# Antibody replacements against a DUF3284 domain-containing protein from Lactobacillaceae

Target: MRTDTLSYKYHYQAKKVDLFRVLIREQLTYFRRSDPTIKALEPGTKIQTHLQTKLNKLETENTMVVKQIVTDELFQLETTQQGGVIVQTFKFEQDRHGRERLVYSEQNTFDQSRSQMNFMVMGGLYKFFYNRGIKKRMQYLDNLALSA

Starting antibody Fv, with heavy (HC) and light (LC) chains each numbered sequentially: VH: DVQLQESGPSLVKPSQTLSLTCSVTGDSVKNNSWSWIRKFPGNRLEYMGYVNISGDTYYNPSLKSRISITRDTSKNQYYLDLNSVTTEDTATYYCANKLMYYWGQGTLVTVSA VL: DIVLTQSPATLSVTPGNSVSLSCRASQSVSRFLHWYQQKSHESPRLLIKYAFARESGIPSRFRGRGRGTRFRLSINSVETEDFGMYFCQQDKTLPYTFGGGTKLEIK

A model of the two together, with the target as the first chain:
């Protein structure tokens, strides 16, 4: 079993409280599309989803669960899919200069019996492409939080 | 690392209230959801209930409103109270997080006259 | 309540051989089925989550499969440290429930 970690640090402009609230609201909306009976996110809240894999573009049936919520500090999701587990972490922190930032990280664990090169073996292009996508999502959330 | 430790009496008389404490280190009690599970003689496990981060609770209907789960965030502890116990409540009691990947060591509680 | 029925109740195996443990649910739990190991005088240890995903630190000889109502845990080349109780557990529907267990013992 092998584990890969990718991360992206984003210095947001909105107030931390507003950005955290928007993050939770957007995730709740996503969860409610799969299960409208869900009223709030808490550790253990879970759905089944169908996601296309980045490698094959095939949809797989996945389980997504809220792993942790620490108000204004941390939001963590775990997605279990065929071939691996993905842990997504949103951590609100200060850098060494005291500036507030949101750190997004993705920990991916793959089944060692299927020795496939992931996008990280394809070099910095995967990481560069990934970071551009995450930056866009972070900017979207930040803009929502600023307009609130 | 998160660690859970049960504490409380090992012997309780019938009709009394069984009260247990779970002490948590490595995480703040207010920041997670926490469960109680018990294991009867004969290896039958029963999920008793949880308290979530909002303070809301769930209790297994099999316990017929005898159960209460509470927390004290200042002591970093959460608690189990089980009222009106009988000998059938003799079990090893475990605290665990709601997703049940952290478990305490368990504490045997015997209910006898 | 969702009843989880485990079979066999006891499974005797010589170390080095492989075994398969069964868990059947009285109604569908999708993939919300987990496997725990419990050795004597220890707390339960999560092995497999969501039917097939090994928890961190669990050896690859433990493999889970299934969905819906029928699930299996396989242990390839059983080691002496693997003997003990194995429980399945569902968290699809409250109250969460456990199977009755399978005791894995040395033959």
């Amino acid at each position: 079993m092998r584990t890969d970690t990718l991360s992206y640090k984003y210095h947001y402009q909105a107030k931390k409280v507003d950005l955290f609230r928007v993050l939770i609201r957007e995730q709740l909306t996503y969860f409610r599309r799969s299960d409208p009976t869900i009223k709030a996110l808490e550790p253990g809240t879970k759905i089944q989803t169908h996601l296309q894999t980045k490698l094959n573009k095939l949809e797989t049936e996945n389980t997504m669960v809220v792993k942790q919520i620490v108000t204004d500090e941390l939001f963590q999701l775990e997605t279990t899919q065929q071939g691996g587990v993905i842990v997504q972490t949103f951590k609100f922190e200060q850098d060494r200069h005291g500036r507030e930032r949101l750190v997004y990280s993705e920990q991916n664990t793959f089944d060692q019996s299927r020795s496939q090169m992931n996008f990280m073996v394809m070099g910095g292009l995967y990481k560069f492409f990934y970071n551009r996508g995450i930056k866009k999502r972070m900017q979207y959330l930040d803009n929502l939080a600023l307009s609130a | 690392d998160v660690q859970l430790q049960e504490s409380g009496p090992s012997l309780v008389k019938p009709s009394q209230t069984l009260s247990l404490t779970c002490s948590v280190t490595g995480d703040s009690v207010k920041n997670n959801s926490w469960s109680w599970i018990r294991k009867f003689p004969g290896n039958r496990l029963e999920y008793m209930g949880y308290v979530n981060i909002s303070g809301d609770t769930y209790y297994n209907p099999s316990l017929k409103s005898r159960i209460s789960i509470t927390r004290d965030t200042s002591k970093n502890q959460y608690y189990l109270d089980l009222n009106s116990v009988t000998t059938e409540d003799t079990a090893t009691y475990y605290c665990a997080n709601k997703l049940m990947y952290y478990w305490g060591q368990g504490t045997l509680v015997t209910v006898s006259a | 309540d969702i009843v989880l029925t485990q079979s066999p109740a006891t499974l005797s195996v010589t170390p080095g051989n492989s075994v398969s443990l069964s868990c059947r649910a009285s109604q569908s739990v999708s993939r919300f089925l987990h496997w725990y190991q419990q050795k004597s005088h220890e707390s339960p240890r999560l092995l497999i989550k969501y039917a097939f995903a090994r928890e961190s630190g669990i050896p690859s000889r433990f493999r889970g499969r299934g969905r819906g109502t029928r699930f299996r845990l396989s242990i390839n080349s059983v080691e002496t440290e693997d003997f003990g109780m194995y429980f399945c557990q569902q968290d699809k529907t409250l109250p969460y429930t456990f199977g009755g267990g399978t005791k894995l013992e040395i033959k």

All structures and changes in binding described here are computed predictions, and none has been checked by experiment.

## HC asparagine 52 to tyrosine

Q: HC Asn52, in CDR-H2, lies against target Glu42 and hydrogen-bonds to it. How does tyrosine fare?

A: It ranks far worse than the start, with no reliable binding pose. The ring may be too bulky for this close polar contact.

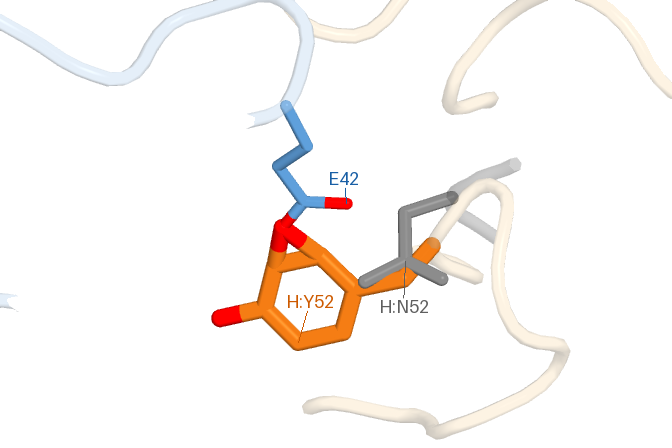
HC asparagine 52 to tyrosine beside target Glu42, with the old side chain gray, the new one orange and the target blue. Dashes in these pictures mark polar contacts in a single prediction; the text follows the consensus of the predictions, so the two can differ.

## LC tyrosine 50 to aspartate

Q: LC Tyr50, in CDR-L2, rests on target Thr63, Val65 and Thr80. What does aspartate do?

A: The predicted effect is strongly negative, and the antibody's placement becomes uncertain. A short, charged side chain probably cannot cover these strand residues as the ring does.

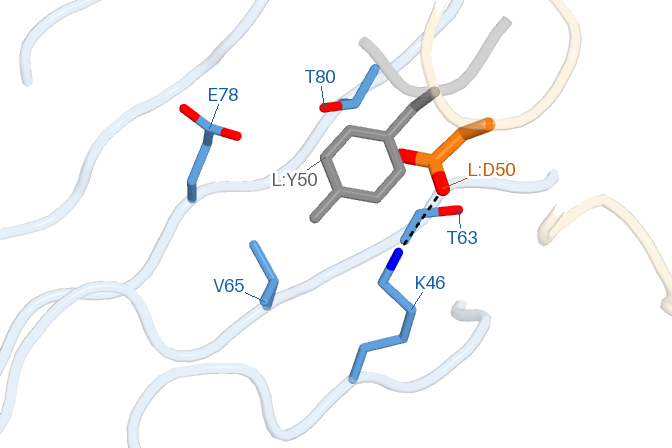
LC tyrosine 50 to aspartate, with target Thr63, Val65, Glu78 and Thr80.

## HC asparagine 31 to phenylalanine

Q: HC Asn31, in CDR-H1, touches target Val70. Does a ring make a difference?

A: The ranking is about level, so asparagine stays. Phenylalanine also meets target Val70 but finds no new partner, while LC Arg54 loses contact with target Met1.

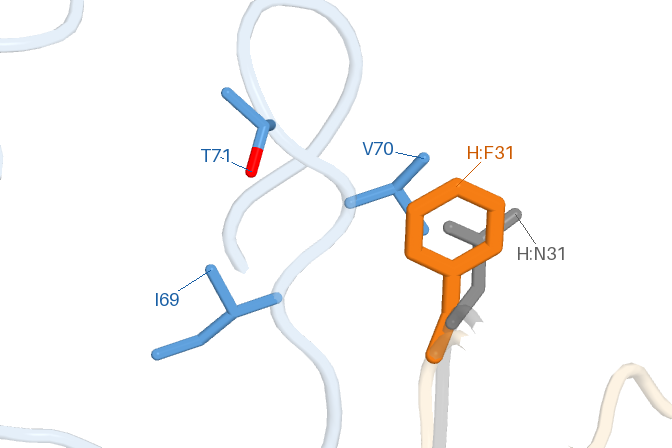
HC asparagine 31 to phenylalanine, with target Ile69, Val70 and Thr71.

## LC aspartate 91 to tyrosine

Q: The backbone of LC Asp91, in CDR-L3, hydrogen-bonds to target Lys46. What happens with tyrosine?

A: This variant ranks far worse and has no dependable pose. Tyrosine could make the same backbone bond, so added bulk or lost negative charge is the likelier cause.

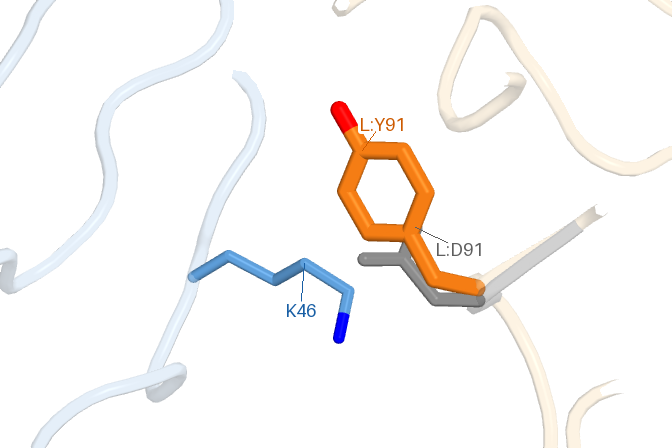
LC aspartate 91 to tyrosine, overlaid on the earlier pose beside target Lys46.

## HC asparagine 31 to glutamate

Q: How does a negative charge fare where HC Asn31 meets target Val70?

A: It ranks worse. Glutamate only grazes target Ile69, Val70 and Thr71, while HC Tyr101 loses target Lys67 and LC Arg54 loses target Met1. This largely nonpolar patch seems to suit neutral residues better.

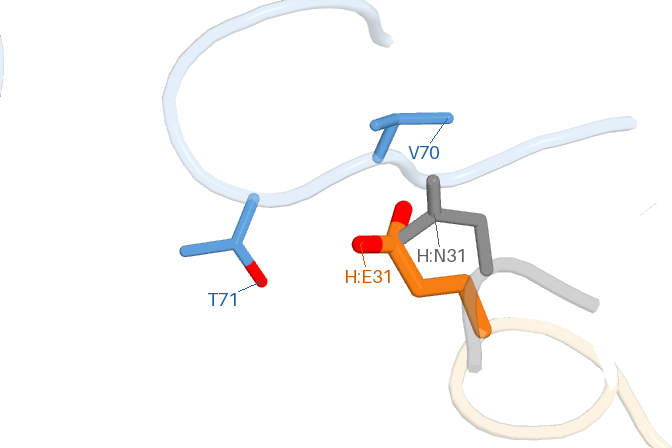
HC asparagine 31 to glutamate, with target Val70 and Thr71.

## LC serine 30 to aspartate

Q: LC Ser30, in CDR-L1, scarcely reaches target Gln48. What does aspartate change?

A: The predicted effect is neutral, and serine stays. Aspartate settles against target Gln48 and LC Ala53 against target Thr80, but these added contacts bring no clear gain.

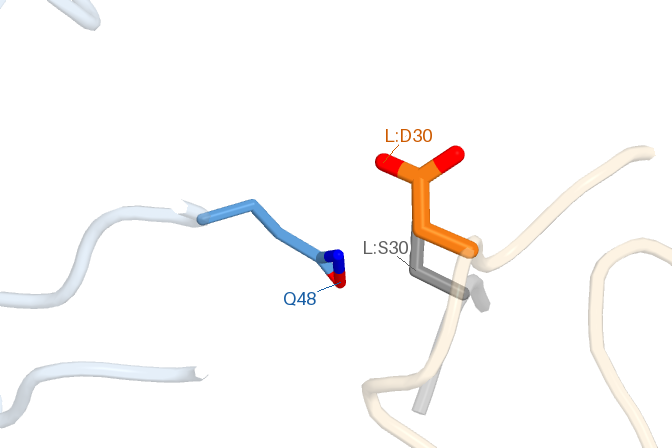
LC serine 30 to aspartate beside target Gln48.

## HC asparagine 52 to histidine and tyrosine 101 to phenylalanine; LC phenylalanine 32 to serine and tyrosine 50 to arginine

Q: HC Asn52 bonds to target Glu42, and HC Tyr101 (CDR-H3) touches target Lys67. LC Phe32 (CDR-L1) covers target Lys46, Gln48 and Thr63, sharing the last with LC Tyr50. What follows from replacing all four?

A: The variant ranks far worse, without a credible pose. Losing the LC Tyr50 ring is a plausible cause, given the aspartate result, but no replacement is isolated.

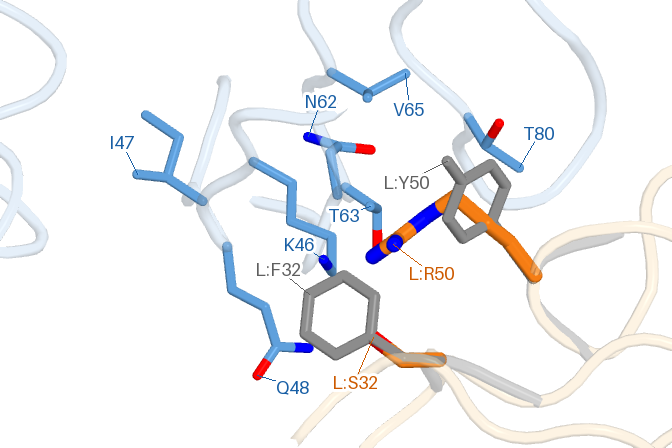
LC tyrosine 50 to arginine and phenylalanine 32 to serine, overlaid on the earlier pose with target Lys46, Gln48, Thr63 and Thr80.

## HC serine 33 to aspartate; LC phenylalanine 32 to glycine, phenylalanine 52 to tyrosine and arginine 54 to histidine

Q: HC Ser33 (CDR-H1) brushes target Pro43, and LC Phe32 covers the target's Lys46 patch. In CDR-L2, LC Phe52 lies along target Thr80, Gln81 and Gln82, and LC Arg54 meets target Met1. How does this combination rank?

A: It ranks far worse. The complex cannot be modelled with confidence, leaving the cause unresolved.

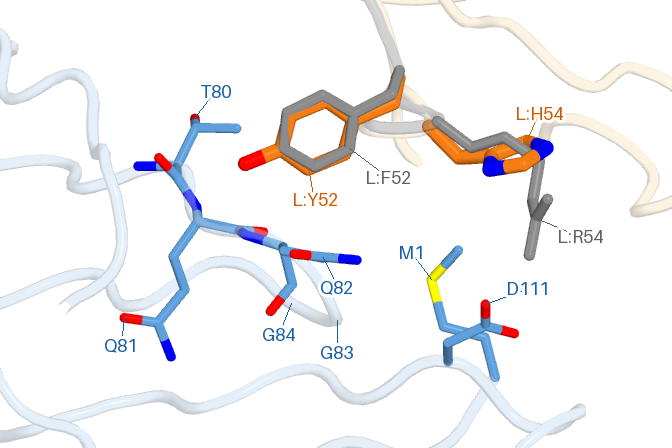
LC phenylalanine 52 to tyrosine and arginine 54 to histidine, overlaid on the earlier pose with target Met1, Thr80, Gln81 and Gln82.

## HC serine 33 to asparagine

Q: HC Ser33 touches target Pro43 only lightly. What does replacing it alone do?

A: The predicted effect is strongly negative, and no convincing pose emerges. There may be room here for only a small side chain.

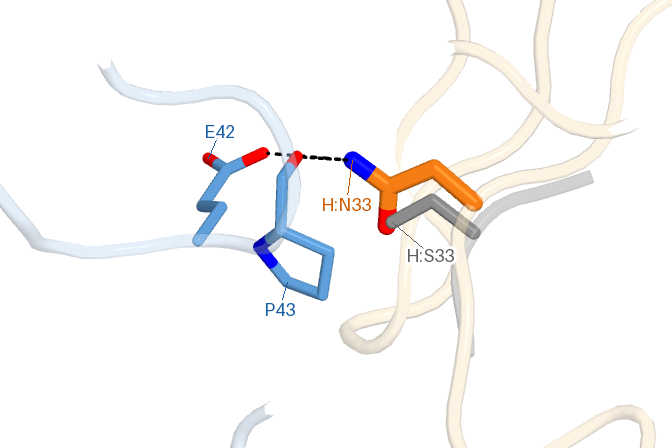
HC serine 33 to asparagine, with target Glu42 and Pro43.

## HC asparagine 31 to tyrosine, lysine 98 to leucine and tyrosine 101 to aspartate; LC phenylalanine 32 to alanine

Q: HC Lys98, in CDR-H3, forms a salt bridge with target Glu42 and hydrogen-bonds to the target Pro43 backbone. HC Asn31, HC Tyr101 and LC Phe32 meet target Val70, Lys67 and Lys46 respectively. What is the joint effect?

A: It is strongly negative in the prediction, with no trustworthy pose. Several contacts are at stake together, so none can be singled out.

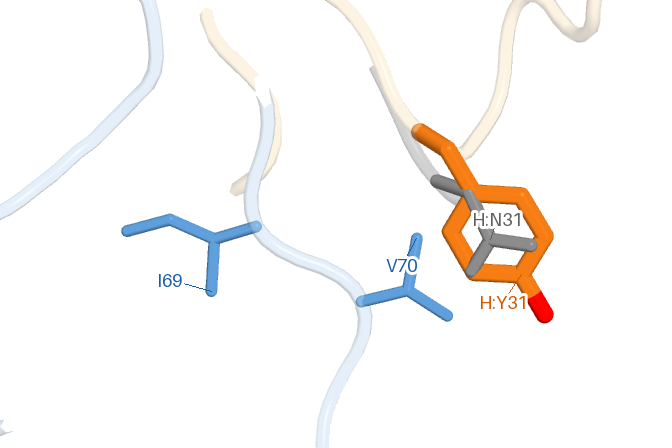
HC asparagine 31 to tyrosine, with target Ile69 and Val70.

## HC asparagine 32 to glutamine

Q: HC Asn32, in CDR-H1, just reaches target Pro43. How does a longer amide fare?

A: It ranks better and enters the working design. Glutamine only skims target Lys67 and Gln68, but target Glu42 changes partners, trading its bonds with HC Asn52 and Lys98 for hydrogen bonds with HC Ser54 and the HC Ile53 backbone. The gain may therefore be indirect.

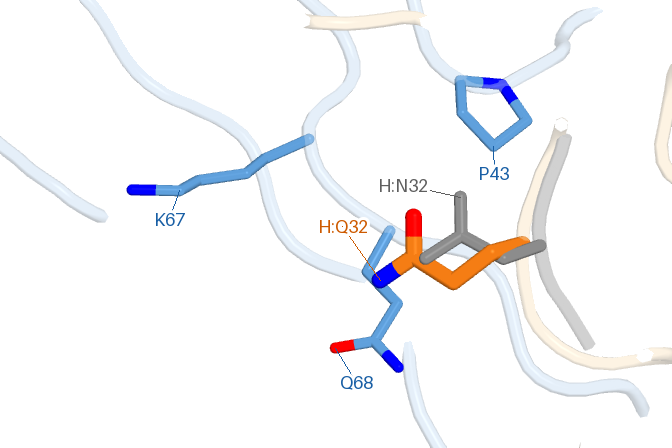
HC asparagine 32 to glutamine, with target Pro43, Lys67 and Gln68.

## HC isoleucine 53 to arginine

Q: HC Ile53, in CDR-H2, nestles against target Glu42, Pro43 and Ile69, with a backbone bond to that glutamate. What does arginine do?

A: The predicted effect is negative. Arginine keeps target Pro43 and Ile69 but loses target Glu42, and the hydrogen bonds from HC Ser54 and Lys98 disappear. Disruption of this network probably explains the drop.

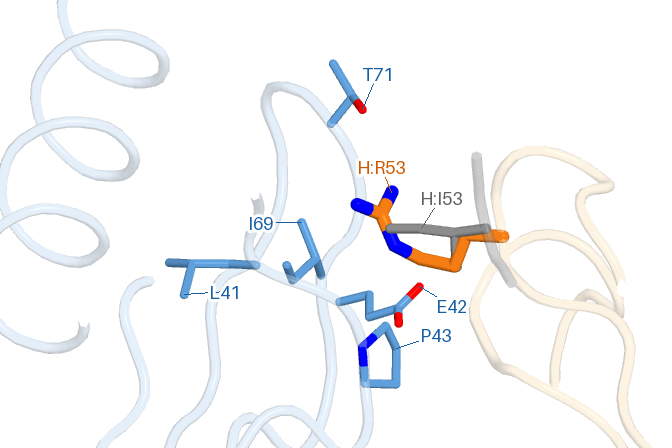
HC isoleucine 53 to arginine, with target Glu42, Pro43 and Ile69.

## HC lysine 98 to leucine

Q: HC Lys98 still hydrogen-bonds to the target Pro43 backbone in the working design. How does leucine compare?

A: It ranks worse. Leucine hardly meets target Pro43 and Gly44, apparently giving up a useful bond for little packing.

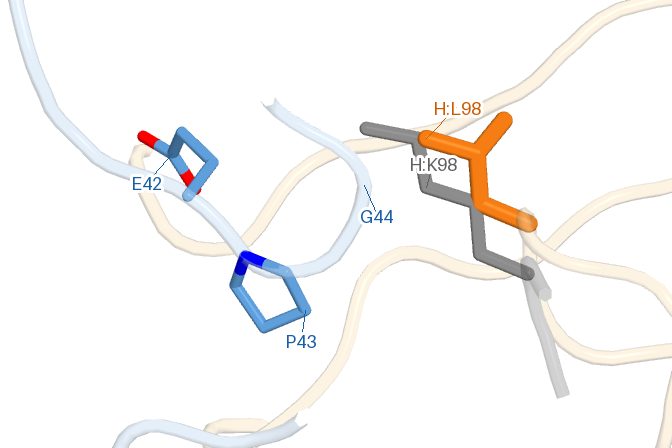
HC lysine 98 to leucine, with target Glu42, Pro43 and Gly44.

## LC phenylalanine 32 to valine

Q: LC Phe32 spans target Lys46, Gln48 and Thr63. What happens with a smaller, branched residue?

A: The predicted effect is positive, and valine is kept. It retains only target Lys46, so the contacts do not explain the gain. The ring is evidently dispensable, although serine, glycine and alanine have not been tested alone.

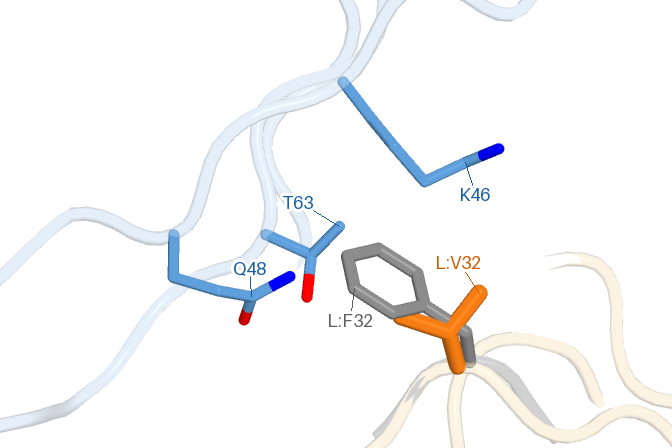
LC phenylalanine 32 to valine, with target Lys46, Gln48 and Thr63.

## HC isoleucine 53 to arginine, leucine 99 to valine and methionine 100 to asparagine; LC serine 30 to valine

Q: HC Ile53 meets target Glu42, Pro43 and Ile69, and HC Leu99 (CDR-H3) meets target Gly44 and Lys67. HC Met100 and LC Ser30 have no consistent partner. How do these replacements fare together?

A: The variant ranks better, and all four carry forward. HC Arg53 now keeps the backbone bond to target Glu42. HC Val99 touches target Pro43 and Lys67, HC Asn100 hydrogen-bonds to that lysine, and LC Val30 meets target Gln48 and Glu61. HC Gln32 and Ser33 gain bonds to the target backbone.

Meanwhile, HC Tyr101 loses target Lys67, LC Asp91 loses its backbone bond, and HC Lys98 gives up target Pro43 and sits near the like-charged target Lys46. Since arginine alone ranks worse, its companions probably accommodate or outweigh it.

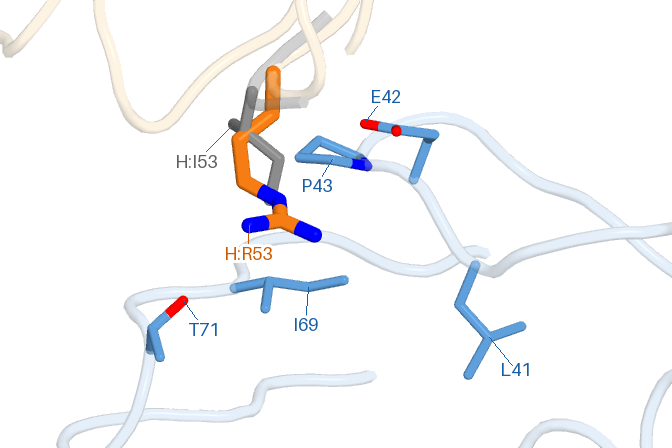
HC isoleucine 53 to arginine, with target Glu42, Pro43, Ile69 and Thr71.

## LC arginine 31 to leucine, tyrosine 50 to arginine, phenylalanine 52 to tryptophan and arginine 54 to tyrosine

Q: LC Tyr50 now rests on target Lys46, Thr63 and Thr80, and LC Phe52 on target Thr80 through Gln82. LC Arg31 (CDR-L1) grazes target Glu61 and Gln82, and LC Arg54 grazes target Met1 and Asp111. What does this set do?

A: It ranks far worse, with the binding pose in doubt. Every variant lacking LC Tyr50 has fallen sharply, though the other replacements may contribute.

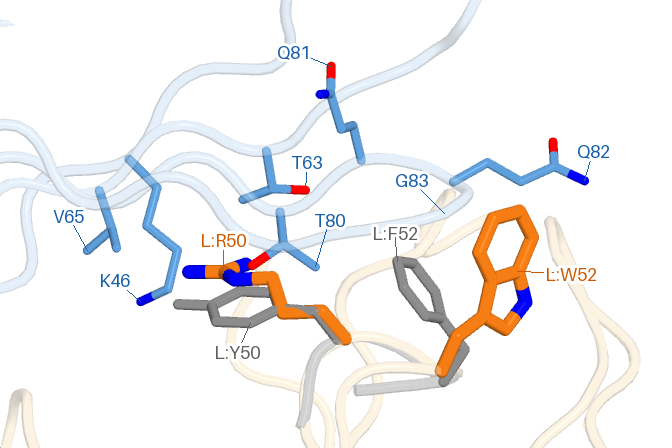
LC tyrosine 50 to arginine and phenylalanine 52 to tryptophan, overlaid on the earlier pose with target Thr63, Thr80, Gln81 and Gln82.

## HC lysine 98 to leucine

Q: HC Lys98 now lies near target Lys46 and makes no bond to the target. How does leucine compare in this setting?

A: It ranks better and is kept. Leucine has no lasting target contact, but HC Val99 gains target Gly44 and a backbone bond to target Lys67. HC Asn100 switches to that lysine's backbone, and HC Ser33 loses target Pro43. The replacement that earlier cost a hydrogen bond now probably relieves charge repulsion.

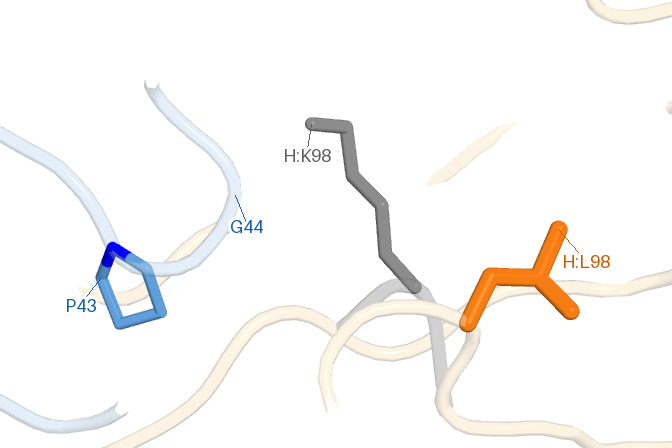
HC lysine 98 to leucine, with target Pro43 and Gly44.

## The final design

This last variant is the best overall and ranks far better than the start. Its new residues are HC Gln32, Arg53, Leu98, Val99 and Asn100, and LC Val30 and Val32.

Final sequence: VH: DVQLQESGPSLVKPSQTLSLTCSVTGDSVKNQSWSWIRKFPGNRLEYMGYVNRSGDTYYNPSLKSRISITRDTSKNQYYLDLNSVTTEDTATYYCANLVNYYWGQGTLVTVSA VL: DIVLTQSPATLSVTPGNSVSLSCRASQSVVRVLHWYQQKSHESPRLLIKYAFARESGIPSRFRGRGRGTRFRLSINSVETEDFGMYFCQQDKTLPYTFGGGTKLEIK

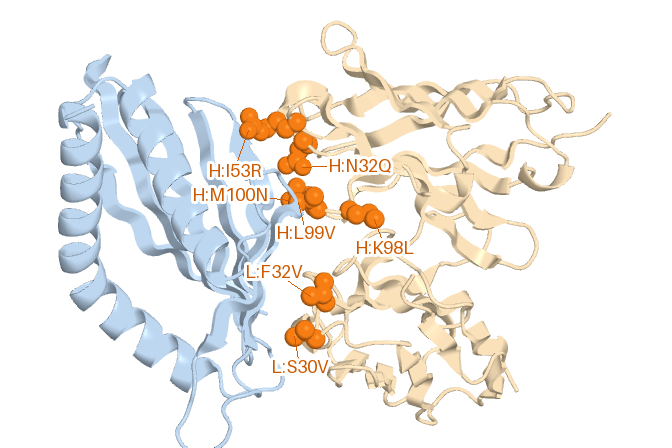
The final complex, with the target pale blue, the antibody pale orange and the replaced side chains as orange spheres.

## What this target wants from a binder

On the LC, the predictions favor tyrosine at position 50 over target Thr63 and Thr80, and aspartate at 91, which ends with a salt bridge and a backbone bond to target Lys46. Valine suits LC position 32. LC Val30 and Phe52 add packing and LC Lys49 pairs with target Glu78, though none is tested alone.

On the HC, they favor hydrogen bonds from positions 53 and 54 to target Glu42, and amides at 32 and 100 that reach the target Lys67 backbone. HC Val99 and Arg53 both sit against target Pro43, and the arginine also bonds to target Thr71. Support for HC Arg53, Val99 and Asn100 comes only from a combination.

The predictions disfavor tyrosine at HC 52 or LC 91, enlarging HC Ser33, glutamate at HC 31 and charge at LC 50. At HC 98, they favor lysine while it bonds to the target, and leucine once that bond is gone and target Lys46 is close.